The target is a DUF1922 domain-containing protein from Methanomicrobiales: MFHVLRCPGCSTFTYVDRFERWKLCHVCGEVINAKRAPVYLDVRDYRDAEDVVVQLEEFLHAAGRDDLSREELETLRREYTQWLRLQNGDDSSL

The starting design is a 66-residue minibinder: PEARVERNLARLREVQRELGDPHPPENLRRYERFLRRIYLGEPPEEPPPRSAALRRMFAAVLFGIQ

In silico complex, binder last:
């Protein structure tokens, strides 16, 4: 399980394994406290976590925005969870 | 670009020593691949099994919110 986080120093998105205590920011070099950073999304696979980071950065950059709204973030979490259930439902035969 | 990747890797090795890292070789390799993707535009080494579907979901959610 990986947490998608935002660096408190430069606001870039990154990800961290849920058991890790810190993450080195690749943009500003800050050592991010993984326990205190707000979690945007929890993902199961590191490759998906990288894609989420890239997609969020690209979206906000293209939109000229600094962050998602609270409503947008809640919608993203809900849709991602639902998307995962559809994938896993097929695998579980139920 | 390559110099930025190398600088970040050197910094990671310093922080791993100072703060401790339970999986130093794996975390170093994953971080390097991420840096090379971000700064050098290198494709992922492993095919992402759900990347296209995930991108479509993100586009639908974010486009639909706007």
């Amino acid at each position: 399980m990986f947490h998608v986080l935002r660096c408190p120093g430069c606001s870039t998105f990154t990800y961290v394994d849920r058991f890790e205590r810190w993450k080195l920011c690749h943009v500003c070099g800050e050592v991010i406290n993984a326990k205190r950073a707000p979690v945007y999304l929890d993902v199961r696979d590191y490759r998906d976590a990288e894609d989420v980071v890239v997609q969020l950065e690209e979206f906000l950059h293209a939109a000229g925005r600094d962050d998602l709204s609270r409503e947008e973030l809640e919608t993203l979490r809900r849709e991602y969870t639902q998307w995962l259930r559809l994938q896993n439902g097929d695998d579980s035969s139920l | 670009p390559e110099a930025r990747v190398e600088r970040n890797l050197a910094r990671l090795r310093e922080v791993q020593r100072e703060l401790g890292d339970p999986h130093p070789p794996e975390n170093l390799r994953r971080y390097e691949r991420f840096l090379r993707r971000i700064y050098l535009g290198e494709p992922p080494e492993e095919p992402p099994p759900r990347s296209a579907a995930l991108r479509r979901m993100f586009a639908a959610v974010l486009f639909g919110i706007q």

The site has two parts. The binder's first two helices lie mainly against the target's strands and loops around W22, L24 and H26, while its third helix meets a helical face that includes the target's D48, F59, L76 and W83. All structures and outcomes here reflect a model's view of the interface and are computed, not measured.

## Step 1: I65N

The binder's I65, in its tail, rests against the target's E72 and T75. After I65N, the binder is predicted to hold on about as tightly as the start, which remains the working design. The asparagine finds no lasting partner, so the lost packing seems to matter little.

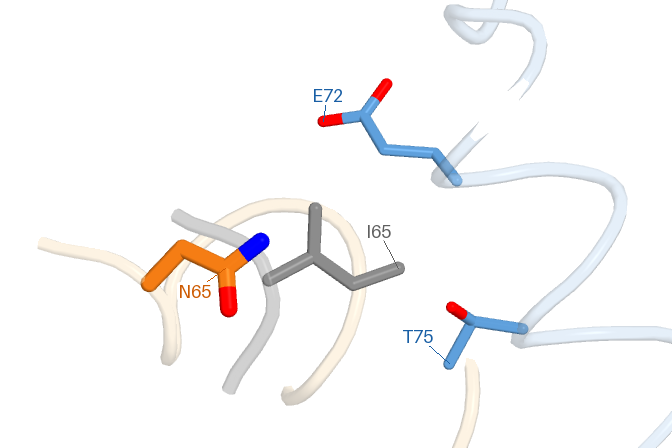
I65N beside target E72 and T75, with the old side chain gray, the new one orange and target residues blue. The close-ups each come from a single predicted structure, whose polar contacts are dashed; the text counts only contacts that most of the models share.

## Step 2: L54S

In binder helix 3, L54 touches the target's D48, Y80 and W83. L54S is expected to leave the binder just as able to bind, and is not kept. Serine reaches only W83, suggesting that the leucine is no anchor in this pose.

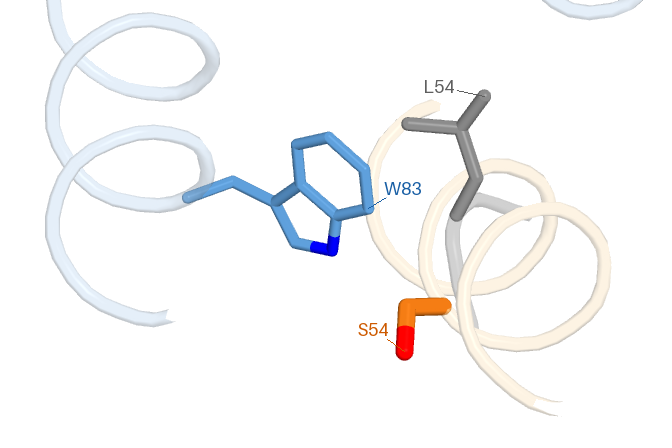
L54S near target W83, with the old binder overlaid on the new pose.

## Step 3: N8L/M57I

The binder's N8, in helix 1, meets the target's H26, and M57, in helix 3, meets the target's E79, Y80 and W83. The predicted affinity of N8L/M57I matches that of the working design, which stands. Both new side chains keep those partners, which may explain the tie.

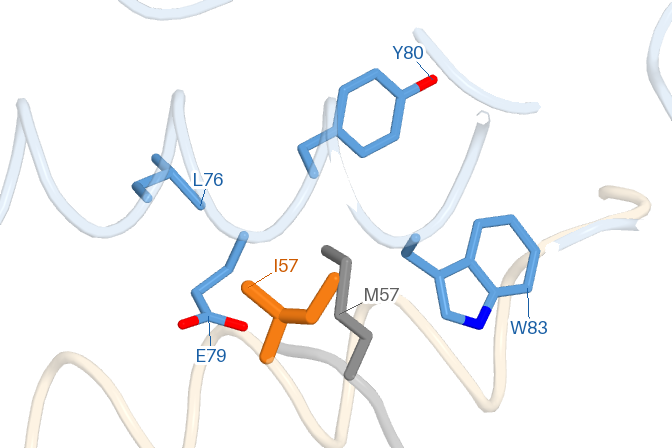
M57I among target L76, E79, Y80 and W83.

## Step 4: D21F/V61K

The binder's loop residue D21 touches target W22 and sits near the similarly charged E20. Its V61, in helix 3, touches target L76 and E79. By the model's reckoning, D21F/V61K is as good a binder as the working design, and is set aside. F21 lies against target R21 and makes a backbone hydrogen bond to W22, while K61 keeps only target E79. Gains and losses may cancel.

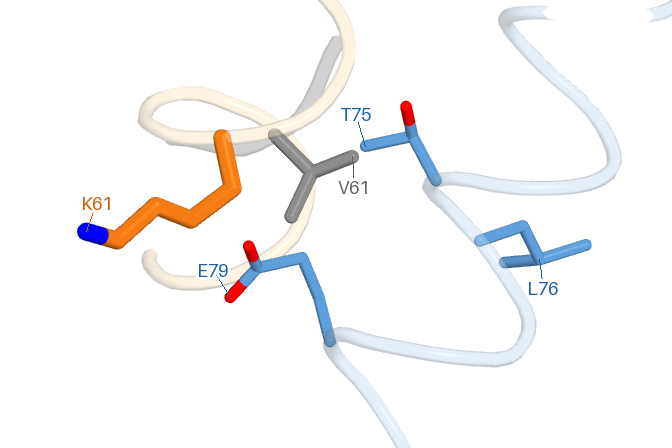
V61K beside target T75, L76 and E79.

## Step 5: S51A/V61L

In binder helix 3, S51 hydrogen-bonds to target D51, and V61 touches target L76 and E79. S51A/V61L is predicted to bind as strongly as the working design, so neither edit is kept. Alanine gives up the hydrogen bond and leucine adds target T75, apparently with little net effect.

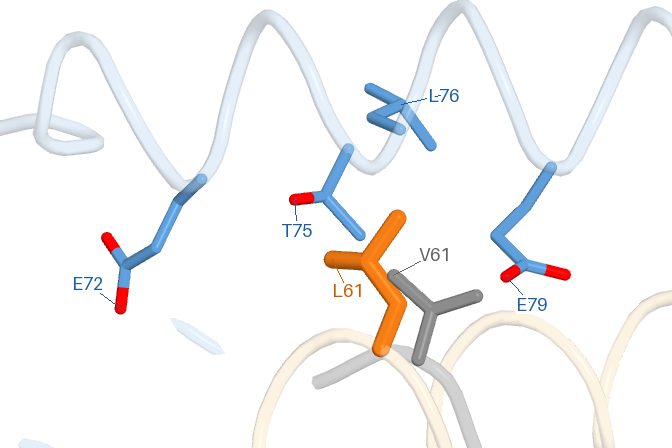
V61L with target E72, T75, L76 and E79.

## Step 6: E46K/R50F

The binder's loop residue E46 grazes target R47, and R50, early in helix 3, leans on target W83 and Q87. After E46K/R50F, the binder is predicted to hold on more tightly, and this becomes the working design.

K46 still hardly reaches the target. F50 settles against target D48, E79, Y80 and W83, with a backbone hydrogen bond to D48. A phenyl ring suits the aromatic neighbors there and is the likelier source of the gain, though this step alone cannot separate the edits.

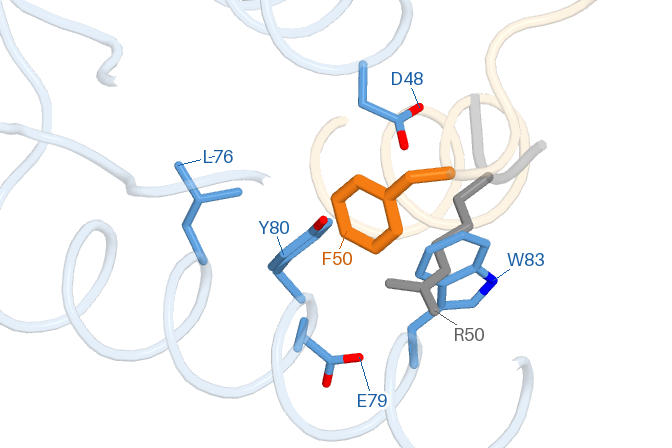
R50F among target D48, L76, E79, Y80 and W83, with the old binder overlaid on the new pose.

## Step 7: Q16I

In binder helix 1, Q16 lies against target W22. Q16I is expected to leave the binder equally able to bind, and is dropped. Isoleucine touches the same ring, so either side chain seems to cover it adequately.

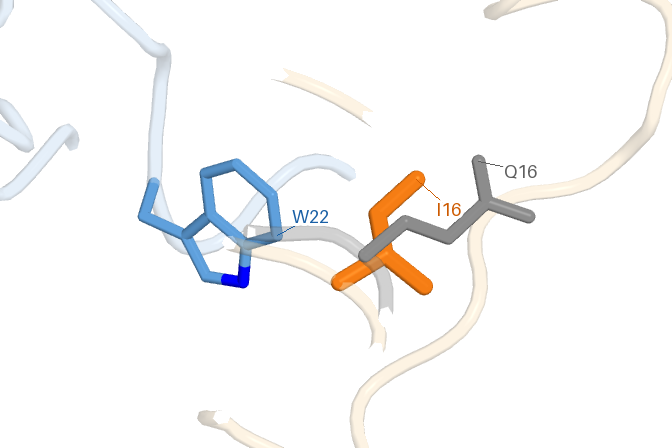
Q16I next to target W22.

## Step 8: F58L

The binder's F58, in helix 3, contacts target Q55, L56 and F59. The computed affinity of F58L is higher than that of the working design, and the edit is carried forward. Leucine keeps the same partners, while binder S51 gains a backbone hydrogen bond to target Q55. The smaller side chain may let the helix seat better.

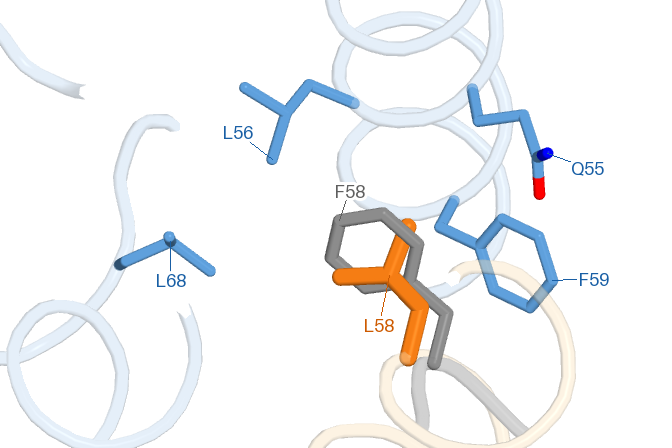
F58L with target Q55, L56, F59 and L68.

## Step 9: F50R

This edit restores arginine where the binder's F50 meets target D48, E79, Y80 and W83. By the model's reckoning, F50R is a weaker binder than the working design, so F50 stays. Arginine forms salt bridges with target D45 and D48, but these apparently cannot replace the ring's packing. Because binder K46 is unchanged, this comparison isolates the value of F50.

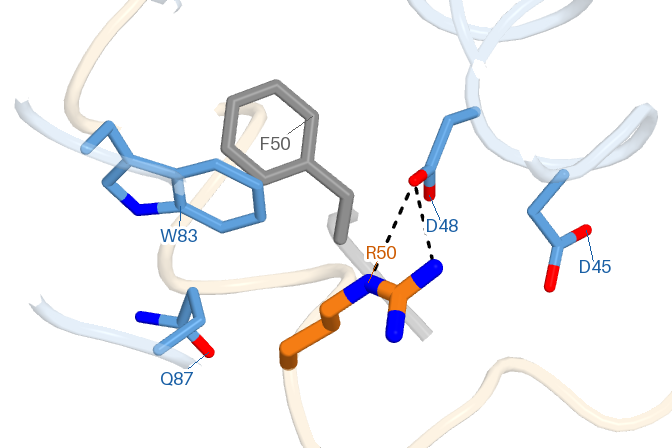
F50R near target D45, D48, W83 and Q87, with the old binder overlaid on the new pose.

## Step 10: F34H/F50L

The binder's F34, in helix 2, touches target Y15, H26, E50 and V53, while its F50 sits by target Y80 and W83. F34H/F50L is predicted to bind less strongly than the working design, which keeps both phenylalanines. H34 loses target H26, and L50 loses target E79. A more polar ring at one site or a smaller side chain at the other could be responsible.

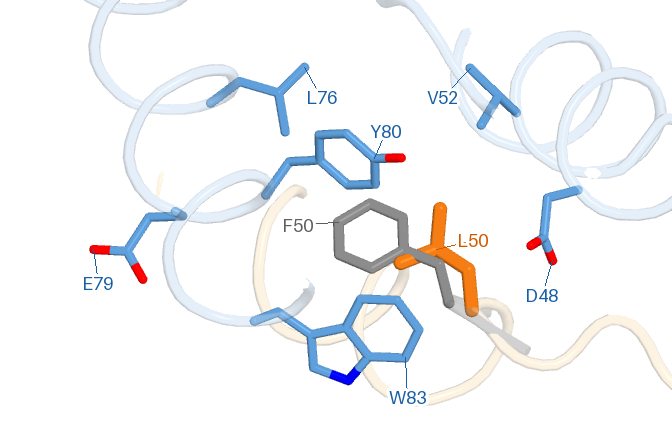
F50L among target D48, V52, L76, E79, Y80 and W83.

## Step 11: R11L

In binder helix 1, R11 rests on target L24. After R11L, the modelled binder holds on more loosely than the working design, so arginine stays. Leucine also touches L24, and the contacts do not explain the loss.

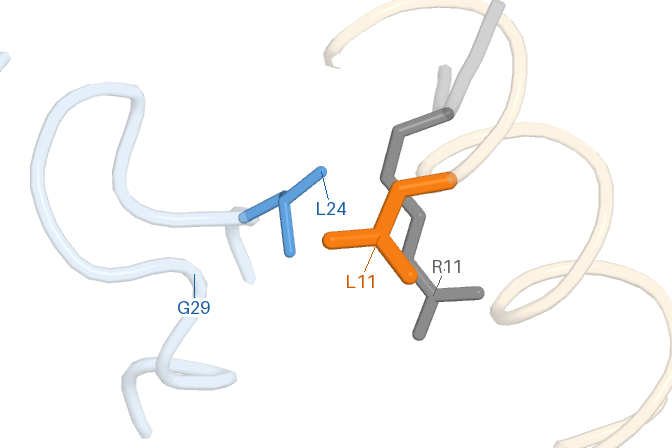
R11L beside target L24 and G29.

## Step 12: P48K/M57V

The binder's loop residue P48 touches target R47, D48 and D51, and its M57 now lies on target T75, L76 and E79. P48K/M57V is expected to leave the binder less able to bind, and is rejected. K48 forms a salt bridge with target D45 but approaches the positive R47, while V57 loses target T75. Repulsion, a looser loop or valine's shorter reach could each contribute.

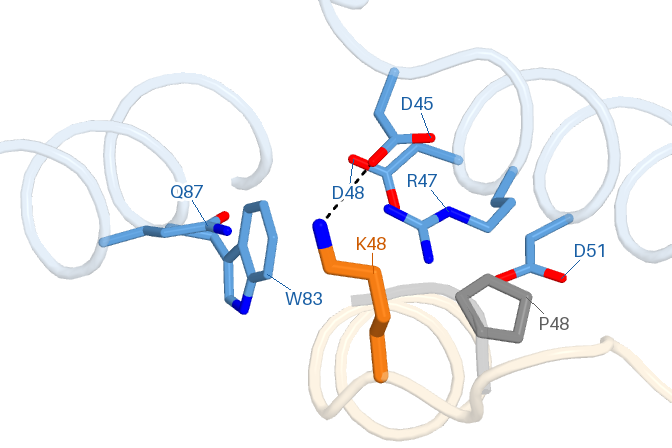
P48K with target D45, R47, D48, D51, W83 and Q87.

## Step 13: Y31M/P49E

The binder's Y31, in helix 2, touches target K23, L24 and H26 and hydrogen-bonds to the L24 backbone. Its loop residue P49 meets target R47, D48 and W83. The predicted affinity of Y31M/P49E is about the same as that of the working design, which stands. M31 keeps only target K23, and E49 just brushes target W83 and Q87. New hydrogen bonds from binder D21 and H23 may compensate.

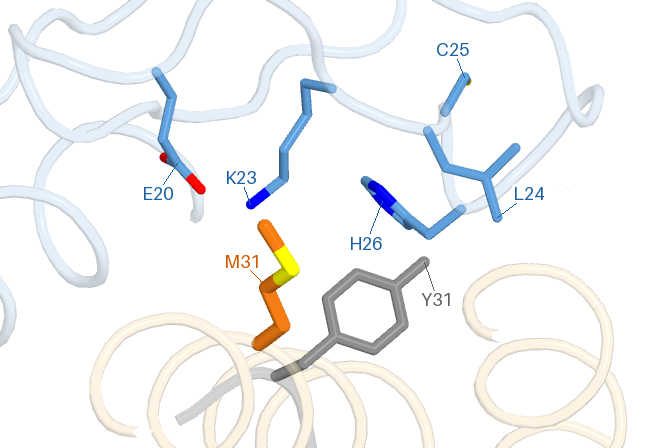
Y31M beside target E20, K23, L24, C25 and H26.

## Step 14: N8L/L58F

The binder's N8 touches target H26, and its L58 touches target Q55, L56 and F59. By the model's reckoning, N8L/L58F binds as well as the working design, and is not adopted. Both positions keep their partners. Since step 8 favored L58, either N8L offsets the return to phenylalanine or that preference is not robust.

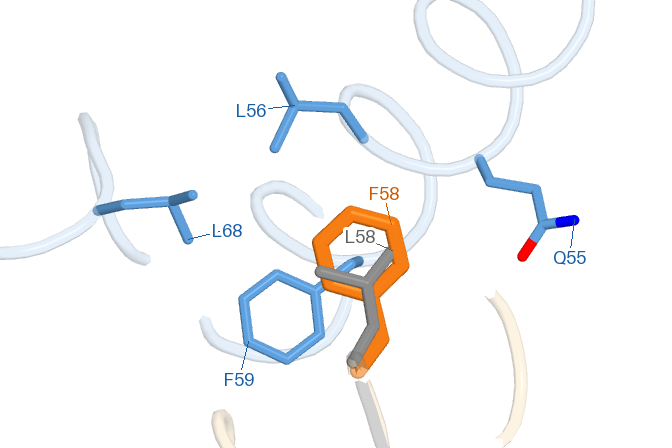
L58F with target Q55, L56, F59 and L68.

## Step 15: M57H

The binder's M57 spans target T75, L76 and E79. M57H is predicted to bind less strongly than the working design, so methionine remains. Histidine touches only T75, and binder S51 loses its hydrogen bonds to target Q55. A rigid, polar ring probably fits this surface less well than a nonpolar chain.

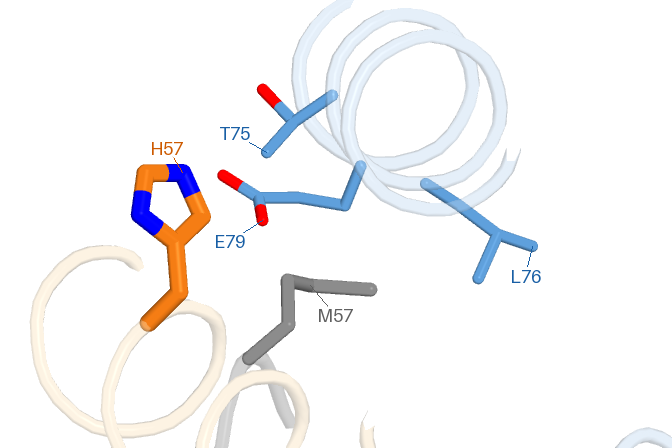
M57H against target T75, L76 and E79.

## Step 16: L19Y/M57N

The binder's L19, ending helix 1, touches target W22 and V31, while its M57 covers target T75, L76 and E79. After L19Y/M57N, the binder is expected to hold on more loosely, and the working design stands. Y19 keeps both partners, but N57 loses methionine's and only skims target Q55. Together with step 15, this points to position 57, without clearing L19Y.

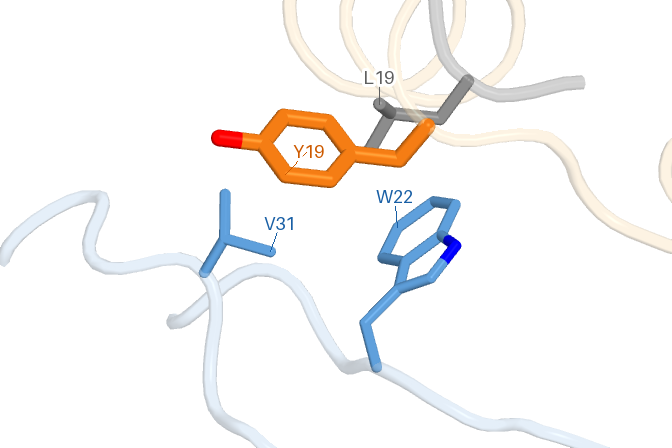
L19Y beside target W22 and V31.

## Step 17: L12Y/V15L

In binder helix 1, L12 touches target W22 and L24, and V15 touches target W22 and V31. L12Y/V15L is predicted to leave the binder far better able to bind, and becomes the working design. Y12 keeps the packing and adds a hydrogen bond to target E20, while L15 also reaches target L24. The larger side chains plausibly cover this hydrophobic patch more fully, though neither edit is tested alone.

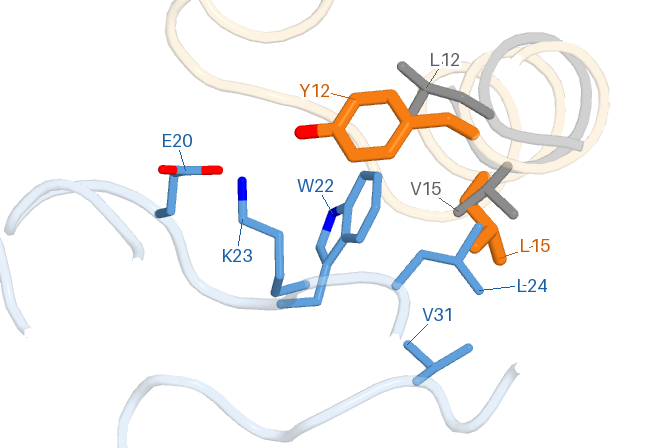
L12Y/V15L among target E20, W22, K23, L24 and V31.

## What this target wants

The best design carries L12Y/V15L/E46K/R50F/F58L and is predicted to bind far better than the start, with a confidently modelled interface: PEARVERNLARYRELQRELGDPHPPENLRRYERFLRRIYLGEPPEKPPPFSAALRRMLAAVLFGIQ

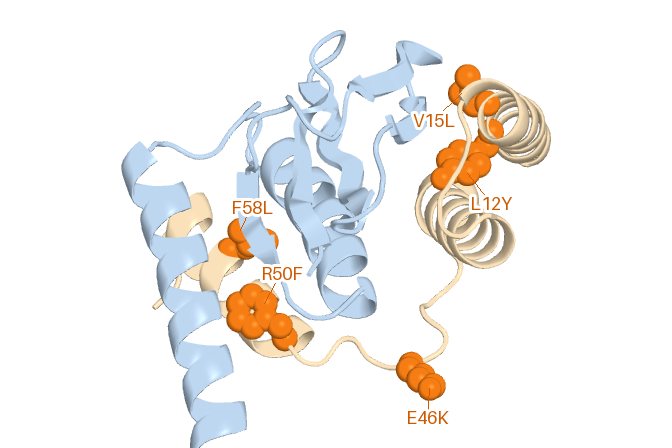
The final complex, with the target pale blue, the binder pale orange and side chains that differ from the start as orange spheres.

On the target's strands, the predictions favor generous hydrophobic cover of W22, L24 and V31, with a hydrogen bond to E20. The binder's Y12 and L15 supply this as a pair. At binder position 11, arginine is preferred to leucine, for unclear reasons.

On the helical face, they favor an aromatic ring at binder position 50, against target Y80 and W83. Methionine suits binder position 57, beside target T75 and L76, although isoleucine is tolerated in an earlier, paired edit. Leucine is the tentative choice at binder position 58, by target L56 and F59. The binder's F34 and P48 are prudent to keep, though neither is tested alone, while its positions 16, 54, 61 and 65 accept the edits tried.

The predictions argue against polar side chains at binder position 57, and against trading close packing for salt bridges near the target's acidic D45 and D48.